Biochemist: What is the target, and how does the starting design sit on it?

The target is Protein unc-13-like protein C from Acropora, possibly just one domain of it: MASSKNAKLETEIDALKVRFLEEQEKVIALENYSRRENLRFMNVPEQEGENCANFIYDIIENELNIDVENLQFHAIHRVGKRRSSDETSKAYPRPIIARFLCREDRDSVLKAKGRLRNSSQHKNVYITQDYAKAIQMVRKVLIKAMFLARKKGMKAKVVDRNLVVNNNVYNVGNIPDNLKESSTLNSNSS

The starting design is a 64-residue minibinder: MSKRERGYFIVAQFVDKVLKNGEIKKNPKAMEKIVKELRKRLKKVGLSDDEIEDLVDYFREFAQ

Predicted starting complex, target first:
Amino acid sequence: MASSKNAKLETEIDALKVRFLEEQEKVIALENYSRRENLRFMNVPEQEGENCANFIYDIIENELNIDVENLQFHAIHRVGKRRSSDETSKAYPRPIIARFLCREDRDSVLKAKGRLRNSSQHKNVYITQDYAKAIQMVRKVLIKAMFLARKKGMKAKVVDRNLVVNNNVYNVGNIPDNLKESSTLNSNSS
Amino acid sequence: MSKRERGYFIVAQFVDKVLKNGEIKKNPKAMEKIVKELRKRLKKVGLSDDEIEDLVDYFREFAQ
Repeated sequence: MASSKNAKLETEIDALKVRFLEEQEKVIALENYSRRENLRFMNVPEQEGENCANFIYDIIENELNIDVENLQFHAIHRVGKRRSSDETSKAYPRPIIARFLCREDRDSVLKAKGRLRNSSQHKNVYITQDYAKAIQMVRKVLIKAMFLARKKGMKAKVVDRNLVVNNNVYNVGNIPDNLKESSTLNSNSS
Repeated sequence: MSKRERGYFIVAQFVDKVLKNGEIKKNPKAMEKIVKELRKRLKKVGLSDDEIEDLVDYFREFAQ
């Protein structure tokens, strides 16, 4: 009686855990989807009285050589709490989030982002996709595996939250063992 | 070893450097020096600007 009841309760607990993980995934997917129209502008020095929108338009037009005449945004703002001037001088500037009105414009800017390397005024500014935090963490693991694969001469890239190696697709849960970090730092124990 | 494979080896060395010293990624000046050196090393082995920026983008995302 008690053993049979315990087995039934364990089955119900496992089913609830599966449902919980499924709902968590739905939340993560919705968050990441809502961010698909955003780009993050990194290393932009913070200035008192700054106009983030003017900066974004200037970068896109003059550094990326993209026509801005019909370019529109839902929002442009700094992310996170404003810091004191002393803290600001010692820390990374807060990213600027630009939420594009049109996905095609966002994709054009993302494709052109490498042109910033040629800027004399904004050399350290770079543009990144705006992933949900849980996705960012997964991508870091996948990027490390991608570097290991590329080091071994394989074709590898990270697409959203998948690792593609020689036309095989993996997720964080099934990365091949030969693409995982050793338990020792940099395999110096060999 | 091809120039592309040499480039991947160089990036792996820089990844290991950041992993061994977590204070590097917390210091924006140190990170910009690292990225500048990474670009220099990758250009020396003959990678195109597009290939270099692809690797630098992944490196920056990893280090964040």

Structural biologist: All structures and outcomes here are computed, and none is measured. The binder leans mainly on its first and fourth helices. Its V11, V15, Y58 and F62 cover a greasy target patch around I143, M146 and F147. Nearby, binder D49, D54, D57 and E61 pair with target R117, R150, K113 and R139, respectively, while binder K25 and P28 reach the target loop at Y92.

Biochemist: What does the mutant Y58→I do?

Structural biologist: It is essentially level with the start by the score, so the start stays. In the fourth helix, the tyrosine lies against target I143, M146, F147 and V158 and hydrogen-bonds to the V158 backbone. Isoleucine keeps only M146 and F147. Target R150 trades binder D54 for E5, and the first helix gains some packing, which may compensate.

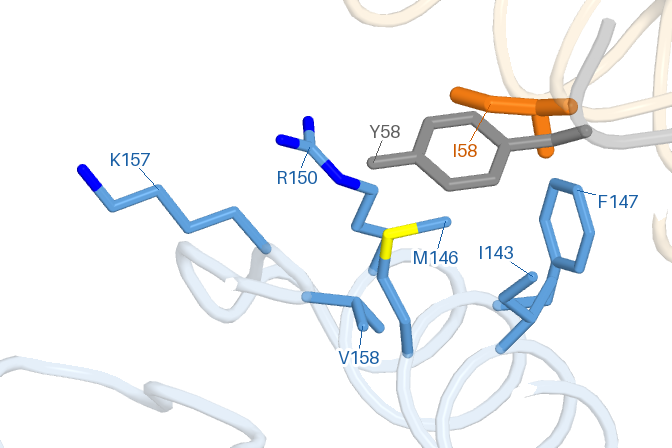
Y58→I near target I143, M146, F147 and V158, with the old side chain gray, the new one orange and target residues blue. The close-ups each come from a single predicted structure, whose polar contacts are dashed; the description keeps to bonds found in a majority of the models.

Biochemist: And E61→R, further along that helix?

Structural biologist: That is computed to be strongly unfavorable, and no reliable bound arrangement emerges. The glutamate forms a salt bridge with target R139 and rests on I143. Reversing its charge probably turns attraction into repulsion.

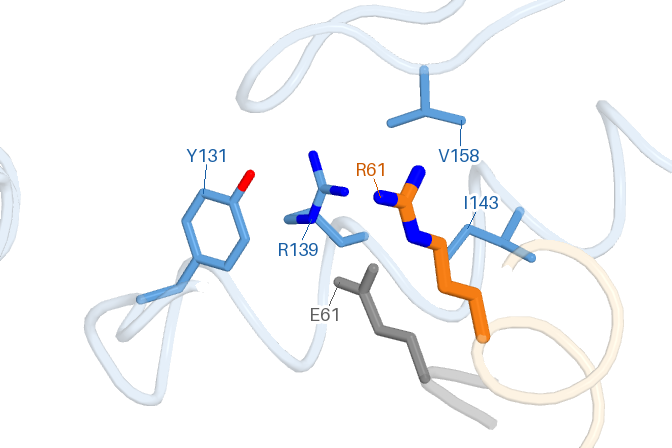
E61→R laid onto the earlier design's pose, near target Y131, R139 and I143.

Biochemist: How does Y8→R + E32→F + F62→Y fare?

Structural biologist: It is expected to be a much weaker binder. In the first helix, R8 keeps the tyrosine's contact with target R150 but loses K151. In the third, F32 still meets target N124, and in the fourth, Y62 adds target K140 to I143 and K144. Arginine beside arginine looks costly, but the three effects cannot be separated.

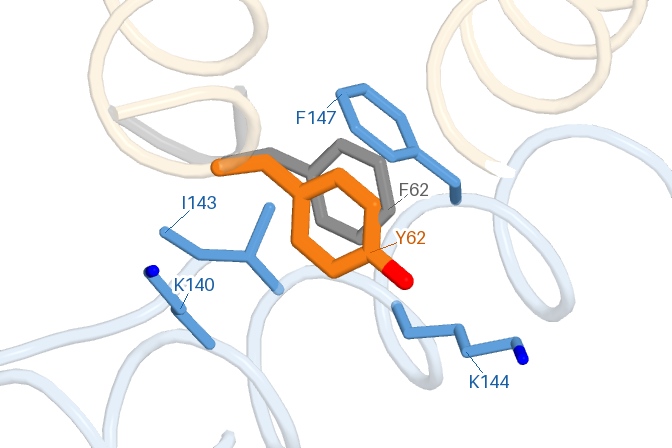
F62→Y beside target K140, I143, K144 and F147.

Biochemist: What about Y58→F?

Structural biologist: It is far inferior by the score. The ring keeps target I143 and M146 but loses F147 and V158, hydrogen bond included. Binder F9 also leaves target K151. Isoleucine gives up that hydrogen bond without penalty, so the missing hydroxyl is not a sufficient explanation. Losing touch with F147 here may matter, though binder F62 picks that residue up.

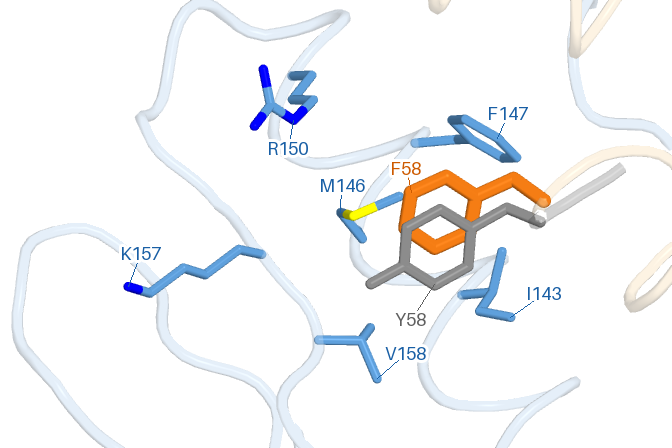
Y58→F among target I143, M146, F147 and V158.

Biochemist: What happens with V11→Y, in the first helix?

Structural biologist: The substitution is computed to be unfavorable. Either side chain rests on target F147, so the larger ring gains no new partner, and binder Q64 loses its hydrogen bond to target Y126. The bulk may nudge the binder out of position.

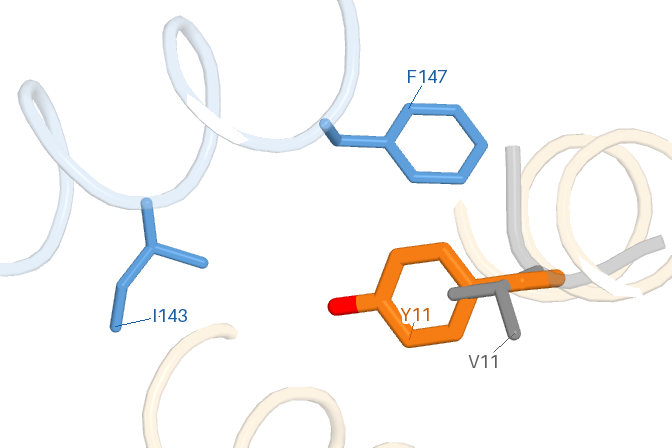
V11→Y next to target I143 and F147.

Biochemist: And F59→N?

Structural biologist: This mutant is expected to be a far weaker binder, and it cannot be placed on the target with confidence. F59, in the fourth helix, only grazes target F147, so direct contact explains little. The ring may support the binder's own core, which a small polar side chain would do poorly.

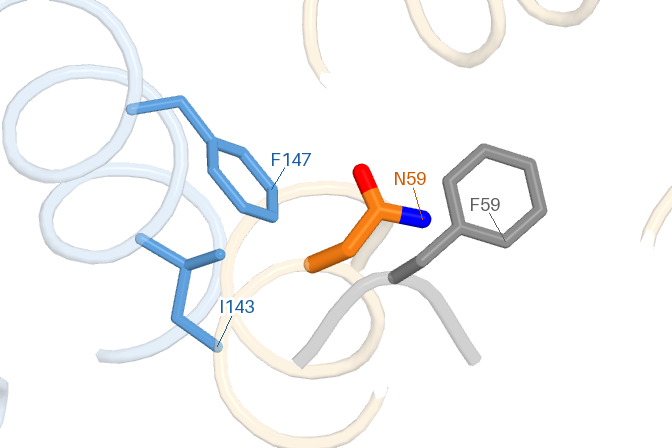
F59→N laid onto the earlier design's pose, near target I143 and F147.

Biochemist: How does Y58→E compare?

Structural biologist: It is superior by the score and becomes the best design so far. Glutamate gives up target I143 and V158, but its carbons still lie on M146 and F147, and its carboxylate takes over the R150 salt bridge from binder D54. Binder D16 also gains contacts with target T184, L185 and N186, while F9 leaves K151. Position 58 seems to straddle a greasy surface and a charged rim, and glutamate can serve both.

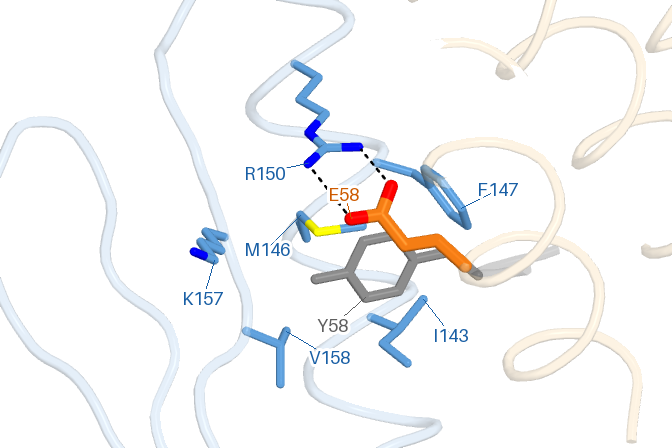
Y58→E with target M146, F147 and R150.

Biochemist: With E58 in place, what does A12→W + E61→W do?

Structural biologist: The pair is computed to be highly unfavorable. In the first helix, W12 extends alanine's contact with target K151 to F147 and L148. W61 spreads over target Y131, Q136, R139, K140 and I143, but the R139 salt bridge is gone. Binder V15 and D16 also lose contacts around target T184 and L185. The added surface evidently does not make up for the changes, though neither tryptophan can be blamed alone.

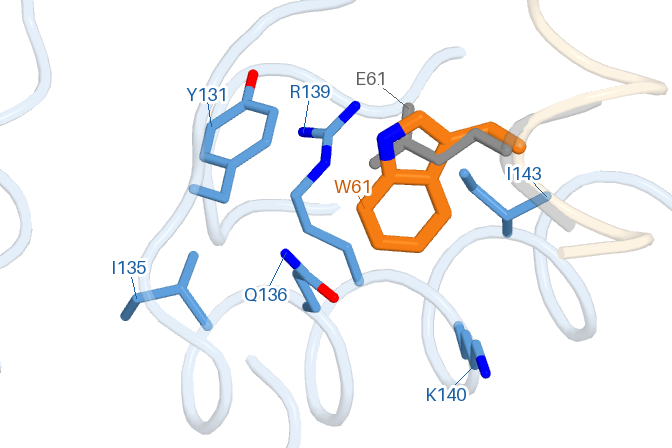
E61→W against target Y131, Q136, R139, K140 and I143.

Biochemist: What about F9→L + N27→D?

Structural biologist: That is expected to be a stronger binder, and both substitutions carry forward. In the first helix, F9 has no lasting target contact at this stage, whereas leucine settles against K151. Loop position 27 only brushes target Y92 either way. Binder D16 gains a salt bridge to K151, as it and V15 let go of target L185. Better engagement of K151 could be responsible, but so could extra negative charge near a basic surface.

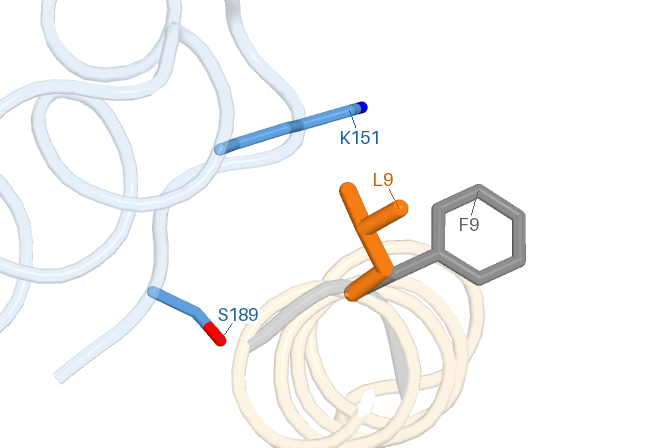
F9→L near target K151 and S189.

Biochemist: And E53→D + R60→Q, both in the fourth helix?

Structural biologist: The pair is computed to be roughly neutral and is not kept. D53 retains the contact with target R117 and adds a salt bridge, while Q60 lies on target Y126 as arginine does. An extra ion pair need not pay off, perhaps because binder D49 already pairs with R117.

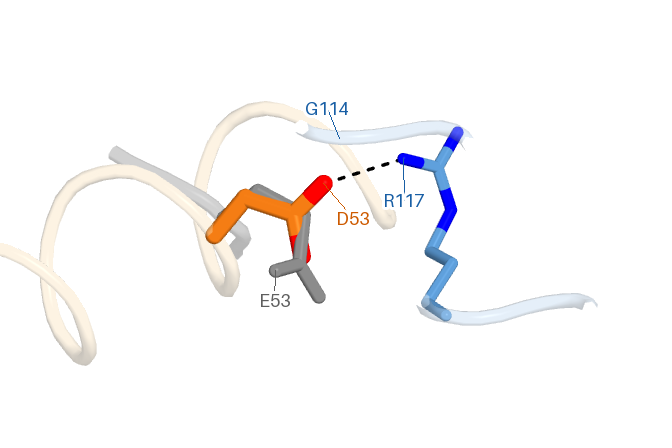
E53→D beside target G114 and R117.

Biochemist: How does D16→E + L19→E + D57→S come out?

Structural biologist: It is superior by the score, making it the best design so far. In the first helix, E16 preserves the salt bridge to target K151, and E19 keeps leucine's packing on target K144 while adding a salt bridge. In the fourth, S57 holds target K113 through a hydrogen bond instead of an ion pair, and E53 gains target G114. Matching both the carbon chain and the charge of K144 is a plausible benefit, but no mutant isolates it.

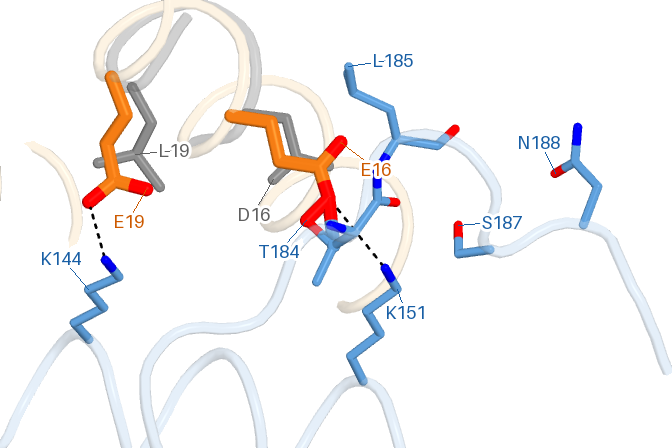
D16→E + L19→E near target K144 and K151.

Biochemist: What does Y8→F + R39→K do?

Structural biologist: It makes no real difference by the score, and the best design so far stands. F8 rests on target R150 just as tyrosine does, suggesting that the hydroxyl is dispensable. Position 39, in the third helix, loses only a marginal contact with target R117.

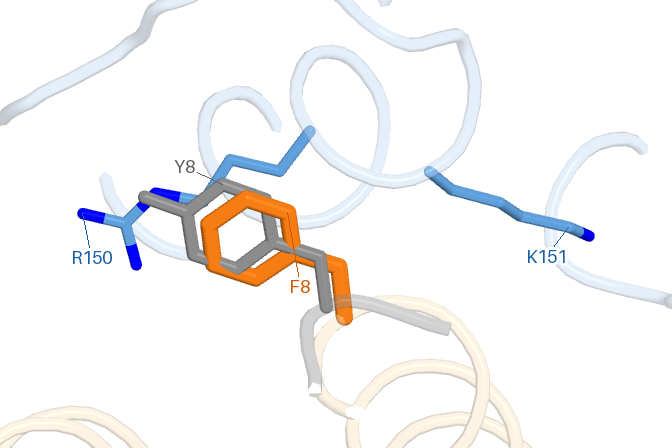
Y8→F beside target R150 and K151.

Biochemist: And D27→S + F62→L?

Structural biologist: A much weaker binder is expected. Position 27 stays at the fringe of target Y92. L62 keeps target K144 and F147 and even adds I143, but binder E19 loses its packing on K144 and Q64 its hydrogen bond to target Q136. Binder K25 moves away from the like-charged target K140, without rescuing the result. Leucine may fill the space less well than the ring, or the lost acid may matter.

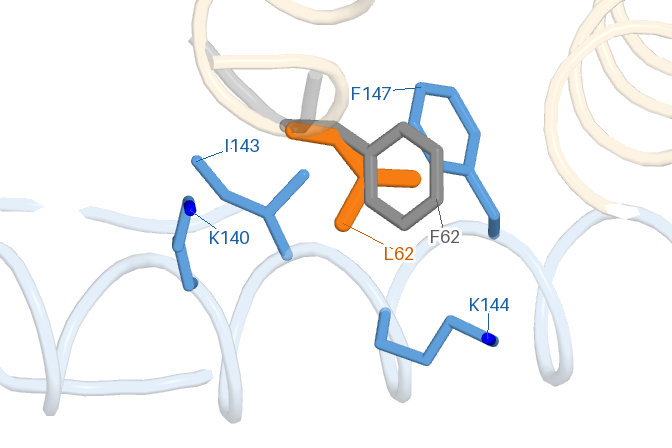
F62→L among target K140, I143, K144 and F147.

Biochemist: How about Y8→M + E19→L + E58→Q?

Structural biologist: The combination is computed to be very unfavorable. M8 still touches target R150, but L19 has no steady hold on K144. Q58 loses the R150 salt bridge and merely skims target I143, M146 and F147. Two charge pairs vanish along with their packing, a likely cause, although each substitution's share is unknown.

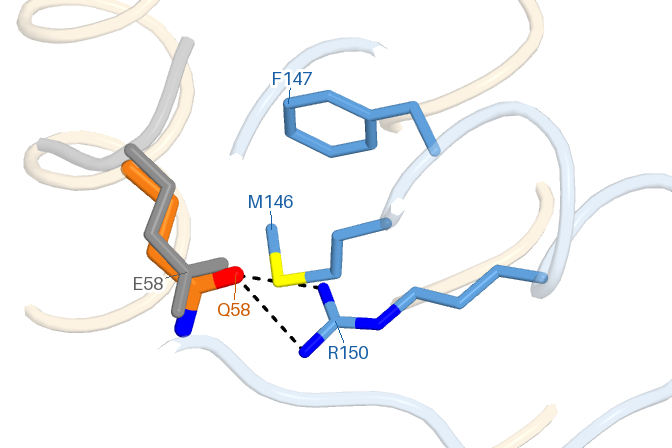
E58→Q near target M146, F147 and R150.

Biochemist: What happens with E32→R + L55→R + F62→D?

Structural biologist: It is greatly inferior by the score, with no dependable placement on the target. Beforehand, E32 hydrogen-bonds to target N43 and rests on N124, L55 in the fourth helix grazes target R150, and F62 covers target K144 and F147. Adding arginines near a basic surface and replacing a packing ring with a short acid could each do harm.

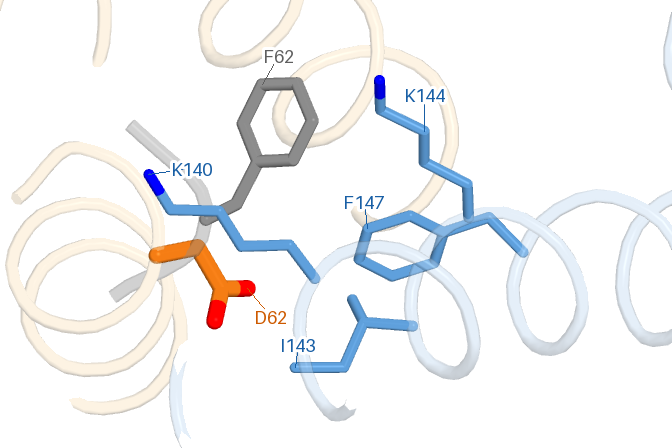
F62→D with target K140, I143, K144 and F147.

Biochemist: And A12→V + K20→N, in the first helix?

Structural biologist: Predicted binding is about unchanged, so neither is adopted. Valine adds target F147 to alanine's contact with K151, and position 20 has no stable partner either way. There seems to be room for a modestly larger side chain at 12, with no evident reward.

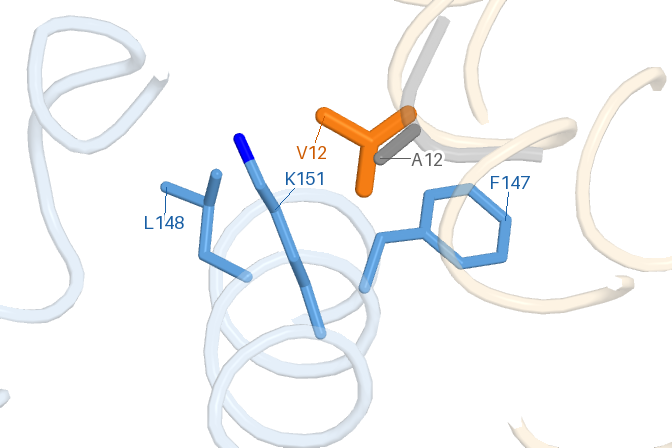
A12→V near target F147, L148 and K151.

Biochemist: What does E19→N + E53→L do?

Structural biologist: That mutant is expected to be a weaker binder. N19 loses both the packing and the salt bridge with target K144, and L53 keeps target G114 but drops R117. Binder S57 releases target K113, and Q64 switches its hydrogen bond from target Q136 to Y126. Removing two acids probably loosens the hold on the basic residues, though their effects are entangled.

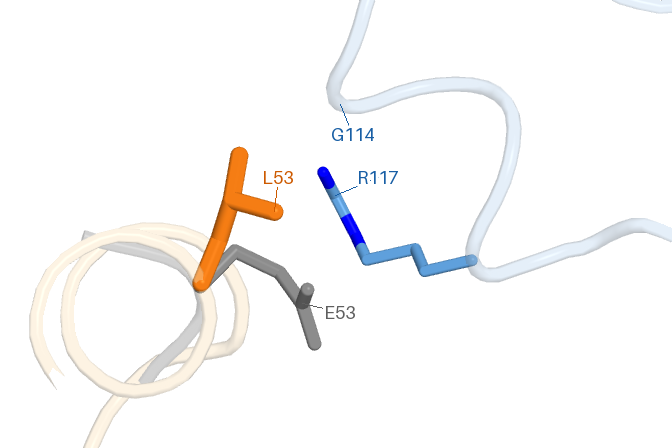
E53→L beside target G114 and R117.

Biochemist: Which design is best overall?

Structural biologist: The one carrying F9→L + D16→E + L19→E + N27→D + D57→S + Y58→E. It is far superior to the start by the score, and its interface is predicted with confidence.

Its sequence is: MSKRERGYLIVAQFVEKVEKNGEIKKDPKAMEKIVKELRKRLKKVGLSDDEIEDLVSEFREFAQ

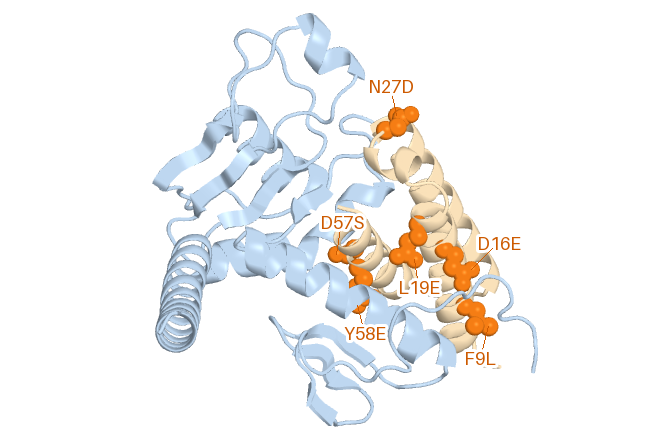
The whole final complex, with the target pale blue, the binder pale orange and side chains that differ from the start as orange spheres.

Biochemist: So what does this target want from a binder?

Structural biologist: The predictions favor a hydrophobic center ringed by acids. Binder V11, V15 and F62 cover target F147, with F59 probably supporting the fold. Binder E58 and E61 combine packing with salt bridges to target R150 and R139, while E16, E19 and D49 pair with target K151, K144 and R117. A ring at binder position 8 suits target R150, modest aliphatic side chains at 9 and 12 suit K151, and an acid at 53 suits R117.

The predictions disfavor arginine at binder position 61, tyrosine at 11, phenylalanine at 58 and asparagine at 59. On less direct evidence, from combined substitutions, they also argue against replacing F62, adding tryptophans at 12 and 61, or removing the acids that face the target's lysines and arginines.